The target is a cobalamin B12-binding domain-containing protein from Actinomycetes.

Target sequence: MNVYETGGTRPTALLAGPPSDAHTWNLLYLQLLMTELGWQVSNLGPCTPVRLLVAESARCAPDLVVISTVNGHGYHEGLTLIRSLRREAHLRDTPIVVGGKLGIDGPDDGSRLKRLRDAGYDDVFDGDGQVPRFQVLLDSLRHHARRQASPAPAVR

Starting minibinder sequence: MKPFEGMSPEELEAELERAMKELRENEDFPEPDPELMERFVEIVMLLAKRNGMSAVEYFAQLQ

This is the structural model for those sequences.
Amino acid sequence: MNVYETGGTRPTALLAGPPSDAHTWNLLYLQLLMTELGWQVSNLGPCTPVRLLVAESARCAPDLVVISTVNGHGYHEGLTLIRSLRREAHLRDTPIVVGGKLGIDGPDDGSRLKRLRDAGYDDVFDGDGQVPRFQVLLDSLRHHARRQASPAPAVR
Amino acid sequence: MKPFEGMSPEELEAELERAMKELRENEDFPEPDPELMERFVEIVMLLAKRNGMSAVEYFAQLQ
Repeated sequence: MNVYETGGTRPTALLAGPPSDAHTWNLLYLQLLMTELGWQVSNLGPCTPVRLLVAESARCAPDLVVISTVNGHGYHEGLTLIRSLRREAHLRDTPIVVGGKLGIDGPDDGSRLKRLRDAGYDDVFDGDGQVPRFQVLLDSLRHHARRQASPAPAVR
Repeated sequence: MKPFEGMSPEELEAELERAMKELRENEDFPEPDPELMERFVEIVMLLAKRNGMSAVEYFAQLQ
């Protein structure tokens, strides 16, 4: 039984590095990974100005926004960024995640992870070994967002 | 009108090398270039598919 073709538009994502991060390889890796998992990815690149991220998200209405940063400033800049993004009405309910090397394993016992989520990130992927958990998120968002069109069970 | 899909393997590899050089040159002067990122990804996806491997596996070999 295959009902999945009829409701399936490919989910879309915006991918960006925050304004102070010039690293490119982390974004290219993620774009390749997400594209192979069935996502349409708009990669805005490193050093993405907040205003560009806001404008592009309004234009394309993505199903997910992914922020990736590895320059060591990701906690502070990530807090500033999410506050700006969540002020936009079109991004109020959009899943937004951040990952990479955020530098949040200090003596705070995980309070920085909680601050990032409380500020509006739907998930945070800090440090090595997070790719499998990110893939689970991508599969969940893809299936949940697109599969509501077919309720389907004939029971007898 | 998808120019990469019509390219020979040799043409794709030349385009990949060009994109890699541009990416390396941008590291010192980080101006966002979405078209360069899209070009790189599209080429890697095609080459990986033609070589029977995942894109991230192919990407890992380029480093």

All the structures and binding outcomes described here come from computation, and none has been measured.

How would you categorise the binder mutant P32Y/F59L: affinity-enhancing, affinity-reducing or affinity-neutral?

Prediction: Affinity-reducing, so the starting design remains the parent sequence. The binder's loop residue Pro32 only grazes the target, whereas Tyr32 lies against target Leu44, Gly45 and Pro46 and hydrogen-bonds to the backbone of Asn43. In binder helix 3, Leu59 keeps the phenylalanine's contacts with target Tyr29 and Leu32 but no longer reaches Leu28. Binder Met37 and Val56 also lose touch with target Asn43 and Leu32, respectively. Either mutation could be responsible for the setback.

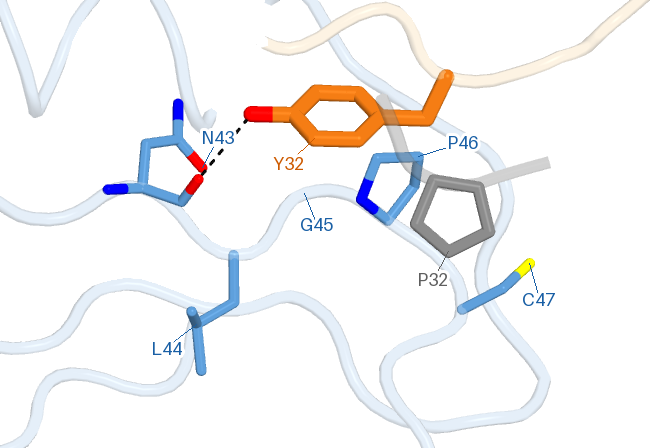
P32Y beside target residues Asn43 to Cys47, with the old side chain in gray, the new one in orange and the target's residues in blue. These views use one predicted model apiece and draw its polar contacts as dashes; only those that persist from model to model count as bonds in the text.

Could you give me your verdict on E38M with F40W: a help, a hindrance or neither for binding?

Prediction: A hindrance, and the pair is dropped. Both positions are in binder helix 2. Met38, like the glutamate before it, makes little contact. Phe40 rests on target Leu28, and the larger Trp40 extends to target Trp25 and Leu32 as well. However, binder Met37, Val56 and Phe59 lose their respective contacts with target Thr24, Leu28 and Leu32. The bulky indole may be making room at its neighbours' expense, though its effect is not isolated.

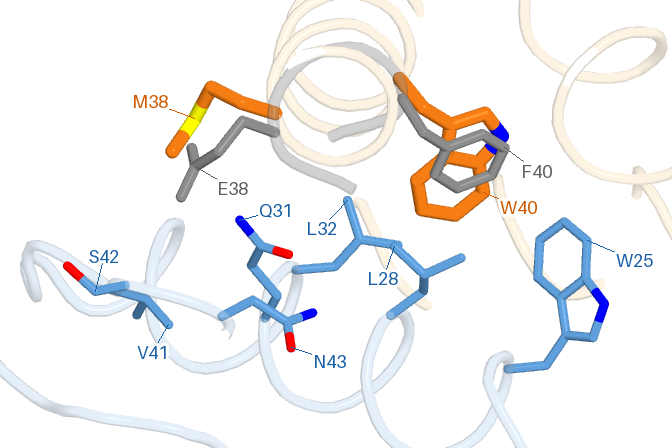
F40W and E38M with target Trp25, Leu28, Gln31, Leu32 and Val41 to Asn43.

Please excuse the basic question, but what does F59R do to affinity for the target?

Prediction: Reduces it, so the parent sequence keeps Phe59. That ring sits against target Leu28, Tyr29 and Leu32. Arginine retains target Leu32 and reaches Trp25, but gives up Leu28 and Tyr29. A flexible, charged side chain is probably a poor substitute for an aromatic ring on this largely hydrophobic helix face.

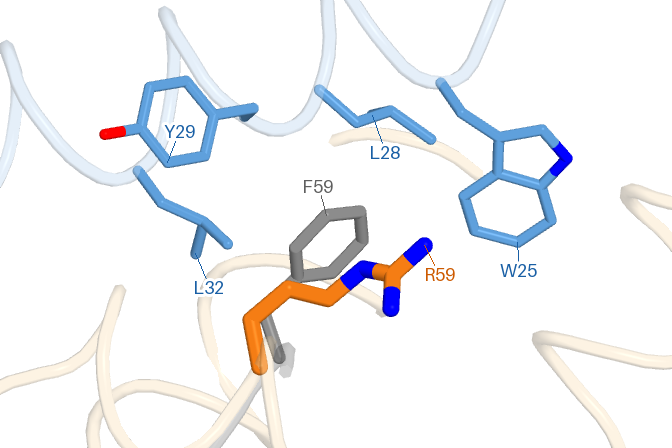
F59R with target Trp25, Leu28, Tyr29 and Leu32.

Does the V41Y mutant enhance binding to the target?

Prediction: No, it greatly reduces binding and is discarded. Val41, in binder helix 2, nestles against target Gln31 and Leu32. Tyrosine keeps those partners and adds both packing and a hydrogen bond with target Thr35, while binder Met37 loses target Asn43. These contacts do not explain so large a drop. One possibility is that a site suited to compact valine cannot take a long ring without strain.

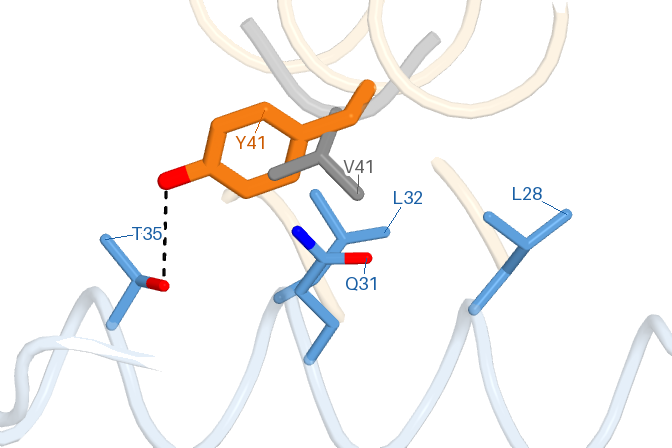
V41Y with target Leu28, Gln31, Leu32 and Thr35.

Gain, loss or no change from E38T?

Prediction: Essentially no change, and the parent sequence stands. Binder Glu38 only brushes target Gln31, Val41 and Asn43, and the shorter threonine makes no lasting contact. Binder Met37 slips away from target Thr24 at no evident cost. Position 38 seems to contribute little in this design.

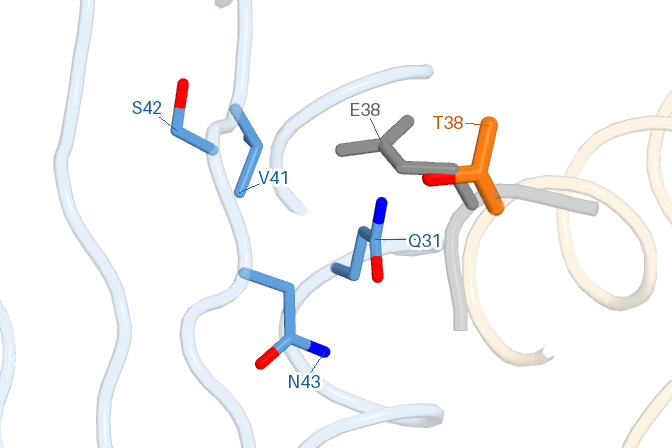
E38T with target Gln31, Val41, Ser42 and Asn43.

Is M45D affinity-enhancing, affinity-reducing or affinity-neutral?

Prediction: Affinity-reducing, so Met45 stays. From binder helix 2, the methionine lies against target Leu32 and Glu36, while aspartate has no stable partner on the target. It is probably too short and polar to cover the leucine, and its negative charge may be unwelcome near the glutamate.

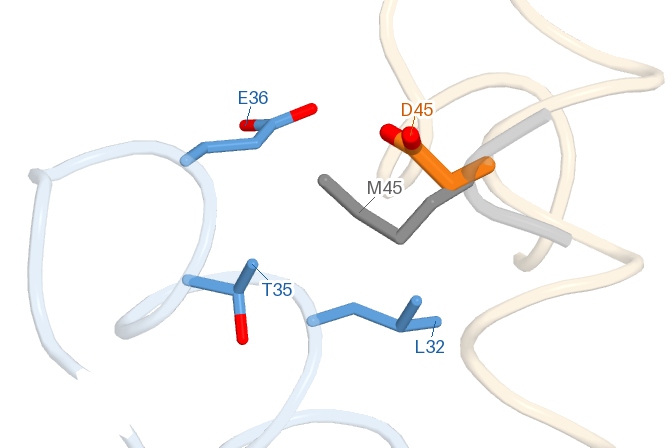
M45D with target Leu32, Thr35 and Glu36.

What is your verdict on P32A: a help, a hindrance or neither for binding?

Prediction: A help, and this mutant becomes the parent sequence. Binder Pro32 skims target Leu44, Pro46 and Cys47, and Ala32 touches target Leu44 and Gly45 just as lightly, so direct contacts do not account for the gain. Proline restricts the backbone, and removing it may let the loop and the adjoining helices settle more comfortably.

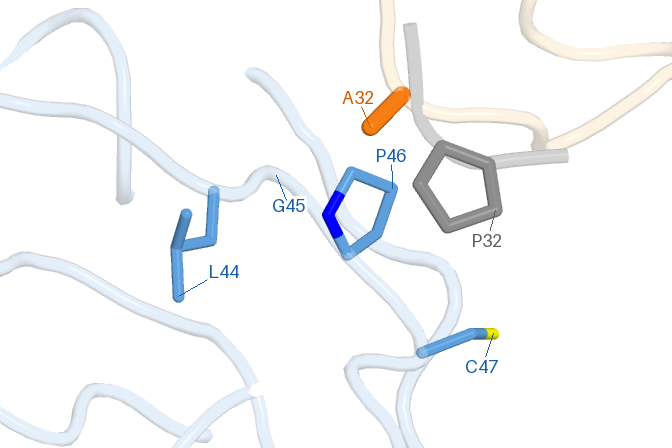
P32A with target Leu44, Gly45, Pro46 and Cys47.

A basic question, perhaps, but what do M37Y and F59Y together do to affinity?

Prediction: They raise it, and both join Ala32 in the parent sequence. In binder helix 2, Tyr37 keeps the methionine's contacts with target Leu28, Asn43 and Gly45 and adds Thr24. Binder Tyr59 lies against target Trp25, Tyr29 and Leu32, as Phe59 does in the P32A design. It lets go of target Leu28 but forms a hydrogen bond to the backbone of Trp25. That tryptophan also gains a contact with binder Leu23 and loses one with binder Phe40. Tyrosine's broad ring and polar tip plausibly suit both sites, but the credit belongs to the pair.

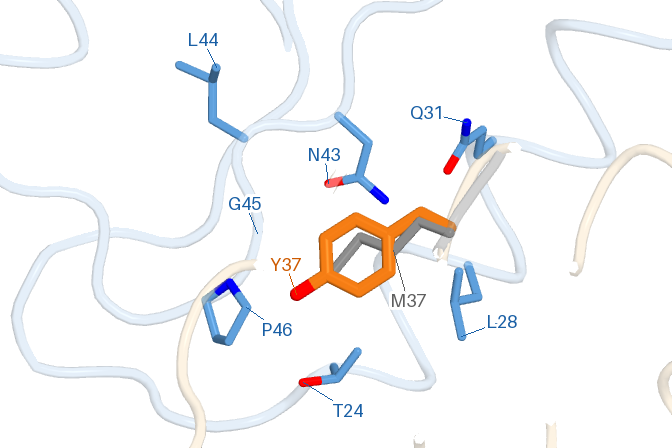
M37Y with target Thr24, Leu28, Gln31 and Asn43 to Pro46.

Does the E5P mutant bind the target more tightly?

Prediction: No, binding is about the same, and the mutation is not kept. Position 5 lies in a loop near the binder's amino terminus, where neither glutamate nor proline has a lasting contact with the target. That is probably why even so different a side chain matters little.

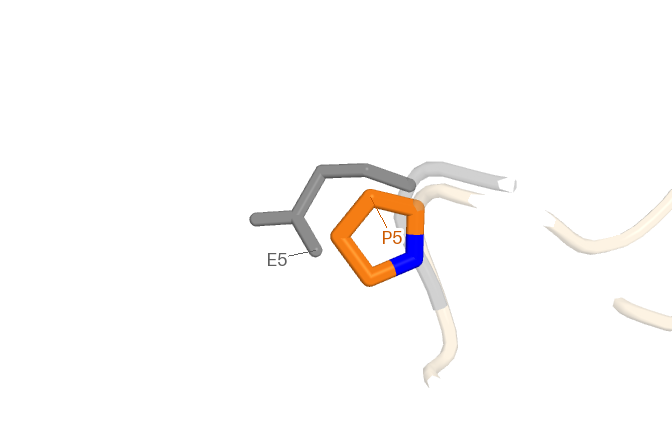
E5P, with no target residue near enough to be drawn.

Gain, loss or no change from combining E38F and Y59R?

Prediction: A large loss, and neither is carried forward. In the parent sequence, binder Glu38 now hydrogen-bonds to target Gln31, and binder Tyr59 engages target Trp25, Tyr29 and Leu32. The mutant cannot be placed reliably on the target, so its contacts are unknown. Trading the ring at 59 for arginine is a likely contributor, given the F59R result, but Phe38 may share the blame.

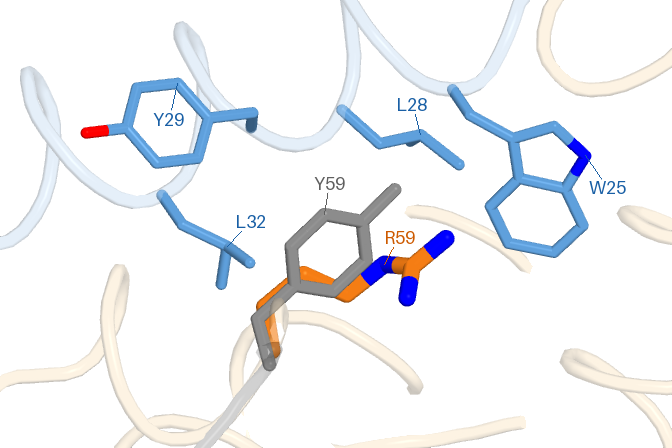
Y59R, with the mutant laid onto the parent's pose, beside target Trp25, Leu28, Tyr29 and Leu32.

Which category fits P30R with Y37N: affinity-enhancing, affinity-reducing or affinity-neutral?

Prediction: Affinity-reducing, so the parent sequence is unchanged. The binder's loop residue Pro30 rests on target Ala22, whereas Arg30 only grazes target Ala22 and Cys47. Binder Asn37 keeps target Leu28 but loses the tyrosine's reach to Thr24, Asn43 and Gly45. Binder Met20 and Met45 also part from target Trp25 and Leu32, respectively. Binder Glu27 gains packing and a hydrogen bond with target Thr24, apparently too little to compensate. The effects of the two mutations cannot be separated.

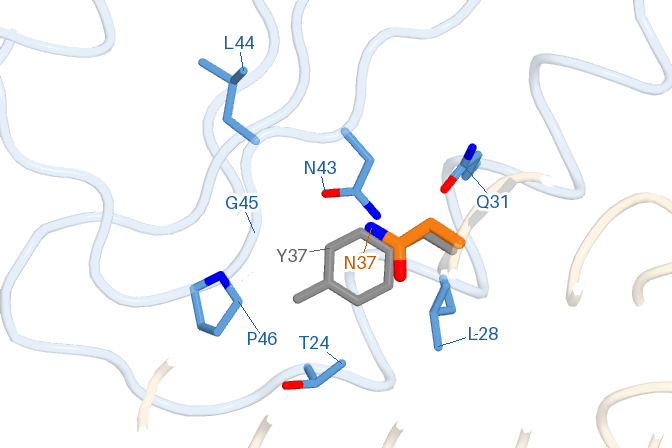
Y37N with target Thr24, Leu28, Gln31 and Asn43 to Pro46.

Would you call Y37S a help, a hindrance or neither for binding?

Prediction: A hindrance, so binder Tyr37 stays. The tyrosine spans from target Thr24 and Leu28 in the helix to Asn43 in a strand and Gly45 in a loop. Serine makes only glancing contact with target Leu28, Gln31 and Asn43, and binder Met45 loses target Leu32. This single mutation suggests that position 37 needs bulk, which a hydroxyl on a short side chain cannot supply.

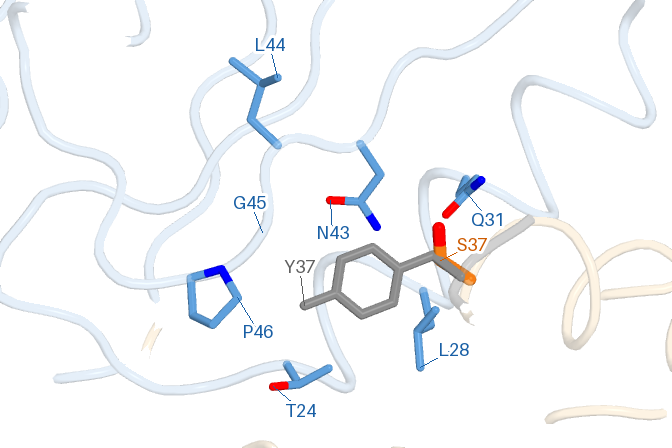
Y37S with target Thr24, Leu28, Gln31 and Asn43 to Pro46.

Forgive the simple question, but what does the E27Q/S54E pair do to affinity?

Prediction: Leaves it roughly where it is, and the pair is not adopted. Glu27, in binder helix 1, hydrogen-bonds to target Trp25. Gln27 has no persistent contact, and binder Met20 and Leu23 also come away from that tryptophan. At binder loop position 54, serine and glutamate alike hardly reach target Glu36. The lost contacts might suggest a penalty, but helix 1's hold on the tryptophan appears dispensable here.

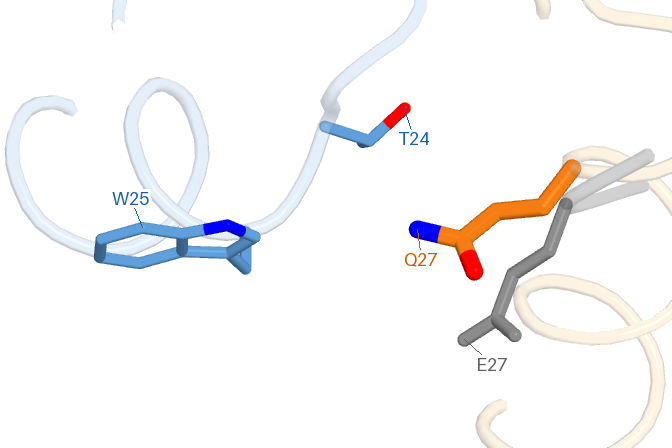
E27Q with target Thr24 and Trp25.

Does the E38Q/F40Q mutant enhance binding?

Prediction: No, it reduces binding sharply and is set aside. Binder Gln38 preserves the hydrogen bond to target Gln31, and binder Gln40 still meets target Leu28. The losses are in binder helix 1, where Leu23 leaves target Trp25 and Leu28, and binder Glu27 no longer bonds to the tryptophan. Since E38T is tolerated in the starting design, F40Q is the likelier cause, though it is not tested alone. The phenylalanine may support the hydrophobic packing that positions the binder's helices.

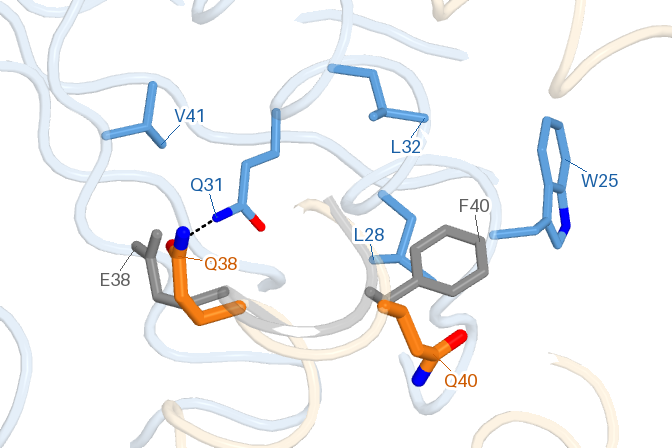
F40Q and E38Q with target Trp25, Leu28, Gln31, Leu32 and Val41.

Gain, loss or no change from P34S with Y37E?

Prediction: A large loss, so the parent sequence stands. In binder helix 2, Pro34 brushes target Asn43, while Ser34 has no stable contact. Binder Glu37 keeps target Leu28 and hydrogen-bonds to Asn43, but lacks the tyrosine's packing against target Thr24, Asn43 and Gly45. Binder Met20 also loses target Trp25. Placing a charge in this partly hydrophobic site is probably costly, although removing the proline may matter too.

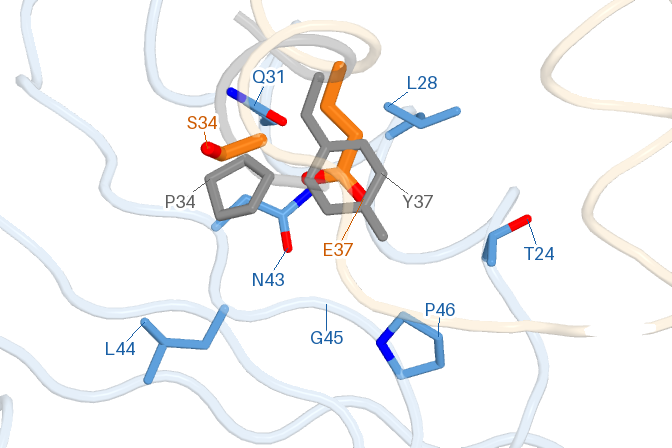
Y37E and P34S with target Thr24, Leu28, Gln31 and Asn43 to Pro46.

How would you classify S8T: affinity-enhancing, affinity-reducing or affinity-neutral?

Prediction: Affinity-neutral, and Ser8 is retained. Neither serine nor threonine at this binder loop position engages the target in any sustained way, so the extra methyl group presumably has nothing to act on at the interface.

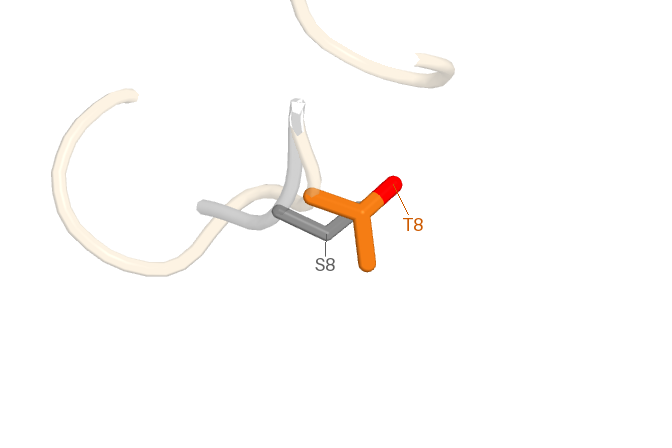
S8T, with no target residue close enough to be shown.

Which design comes out best overall?

Prediction: The one carrying P32A, M37Y and F59Y. It is expected to bind far better than the starting design, and its interface is modelled with confidence.

Final sequence: MKPFEGMSPEELEAELERAMKELRENEDFPEADPELYERFVEIVMLLAKRNGMSAVEYYAQLQ

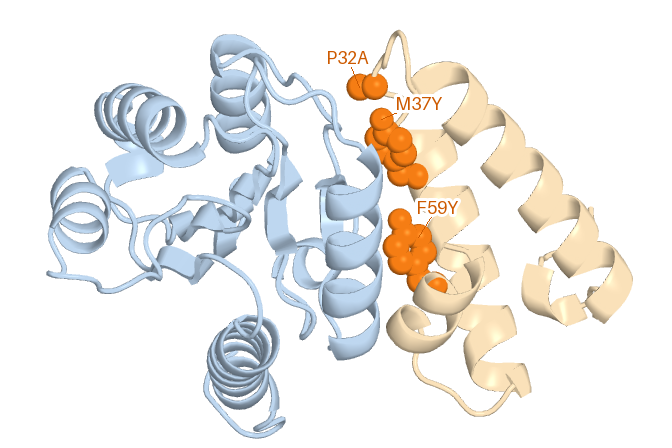
The whole final complex, with the target in pale blue, the binder in pale orange and the side chains that differ from the start as orange spheres.

What does this target want from a binder?

The predictions favor hydrophobic cover for the target helix face bearing Trp25, Leu28, Tyr29 and Leu32, with tyrosines at binder positions 37 and 59. Position 37 does best with a large side chain that bridges from that helix to target Asn43 and Gly45. Position 59 suits an aromatic ring, and tyrosine there also bonds to the backbone of target Trp25. Around them, the models favor binder Phe40 against target Leu28, a compact binder Val41 against target Gln31 and Leu32, and the long, nonpolar binder Met45 across target Leu32, Thr35 and Glu36. Binder Leu23, Val44, Ala55 and Val56 add to this surface but are never varied. In the binder's loop, alanine is preferred to proline at 32.

The predictions disfavor arginine at binder position 59, aspartate at 45, tyrosine at 41 and serine at 37. Evidence from paired mutations also counts against asparagine or glutamate at 37 and tryptophan or glutamine at 40. The mutations tried at 5, 8, 27 and 54 make little difference, as does threonine at 38. An added hydrogen bond is no assurance of better predicted binding, and seems most useful when the side chain also fits the packing around it.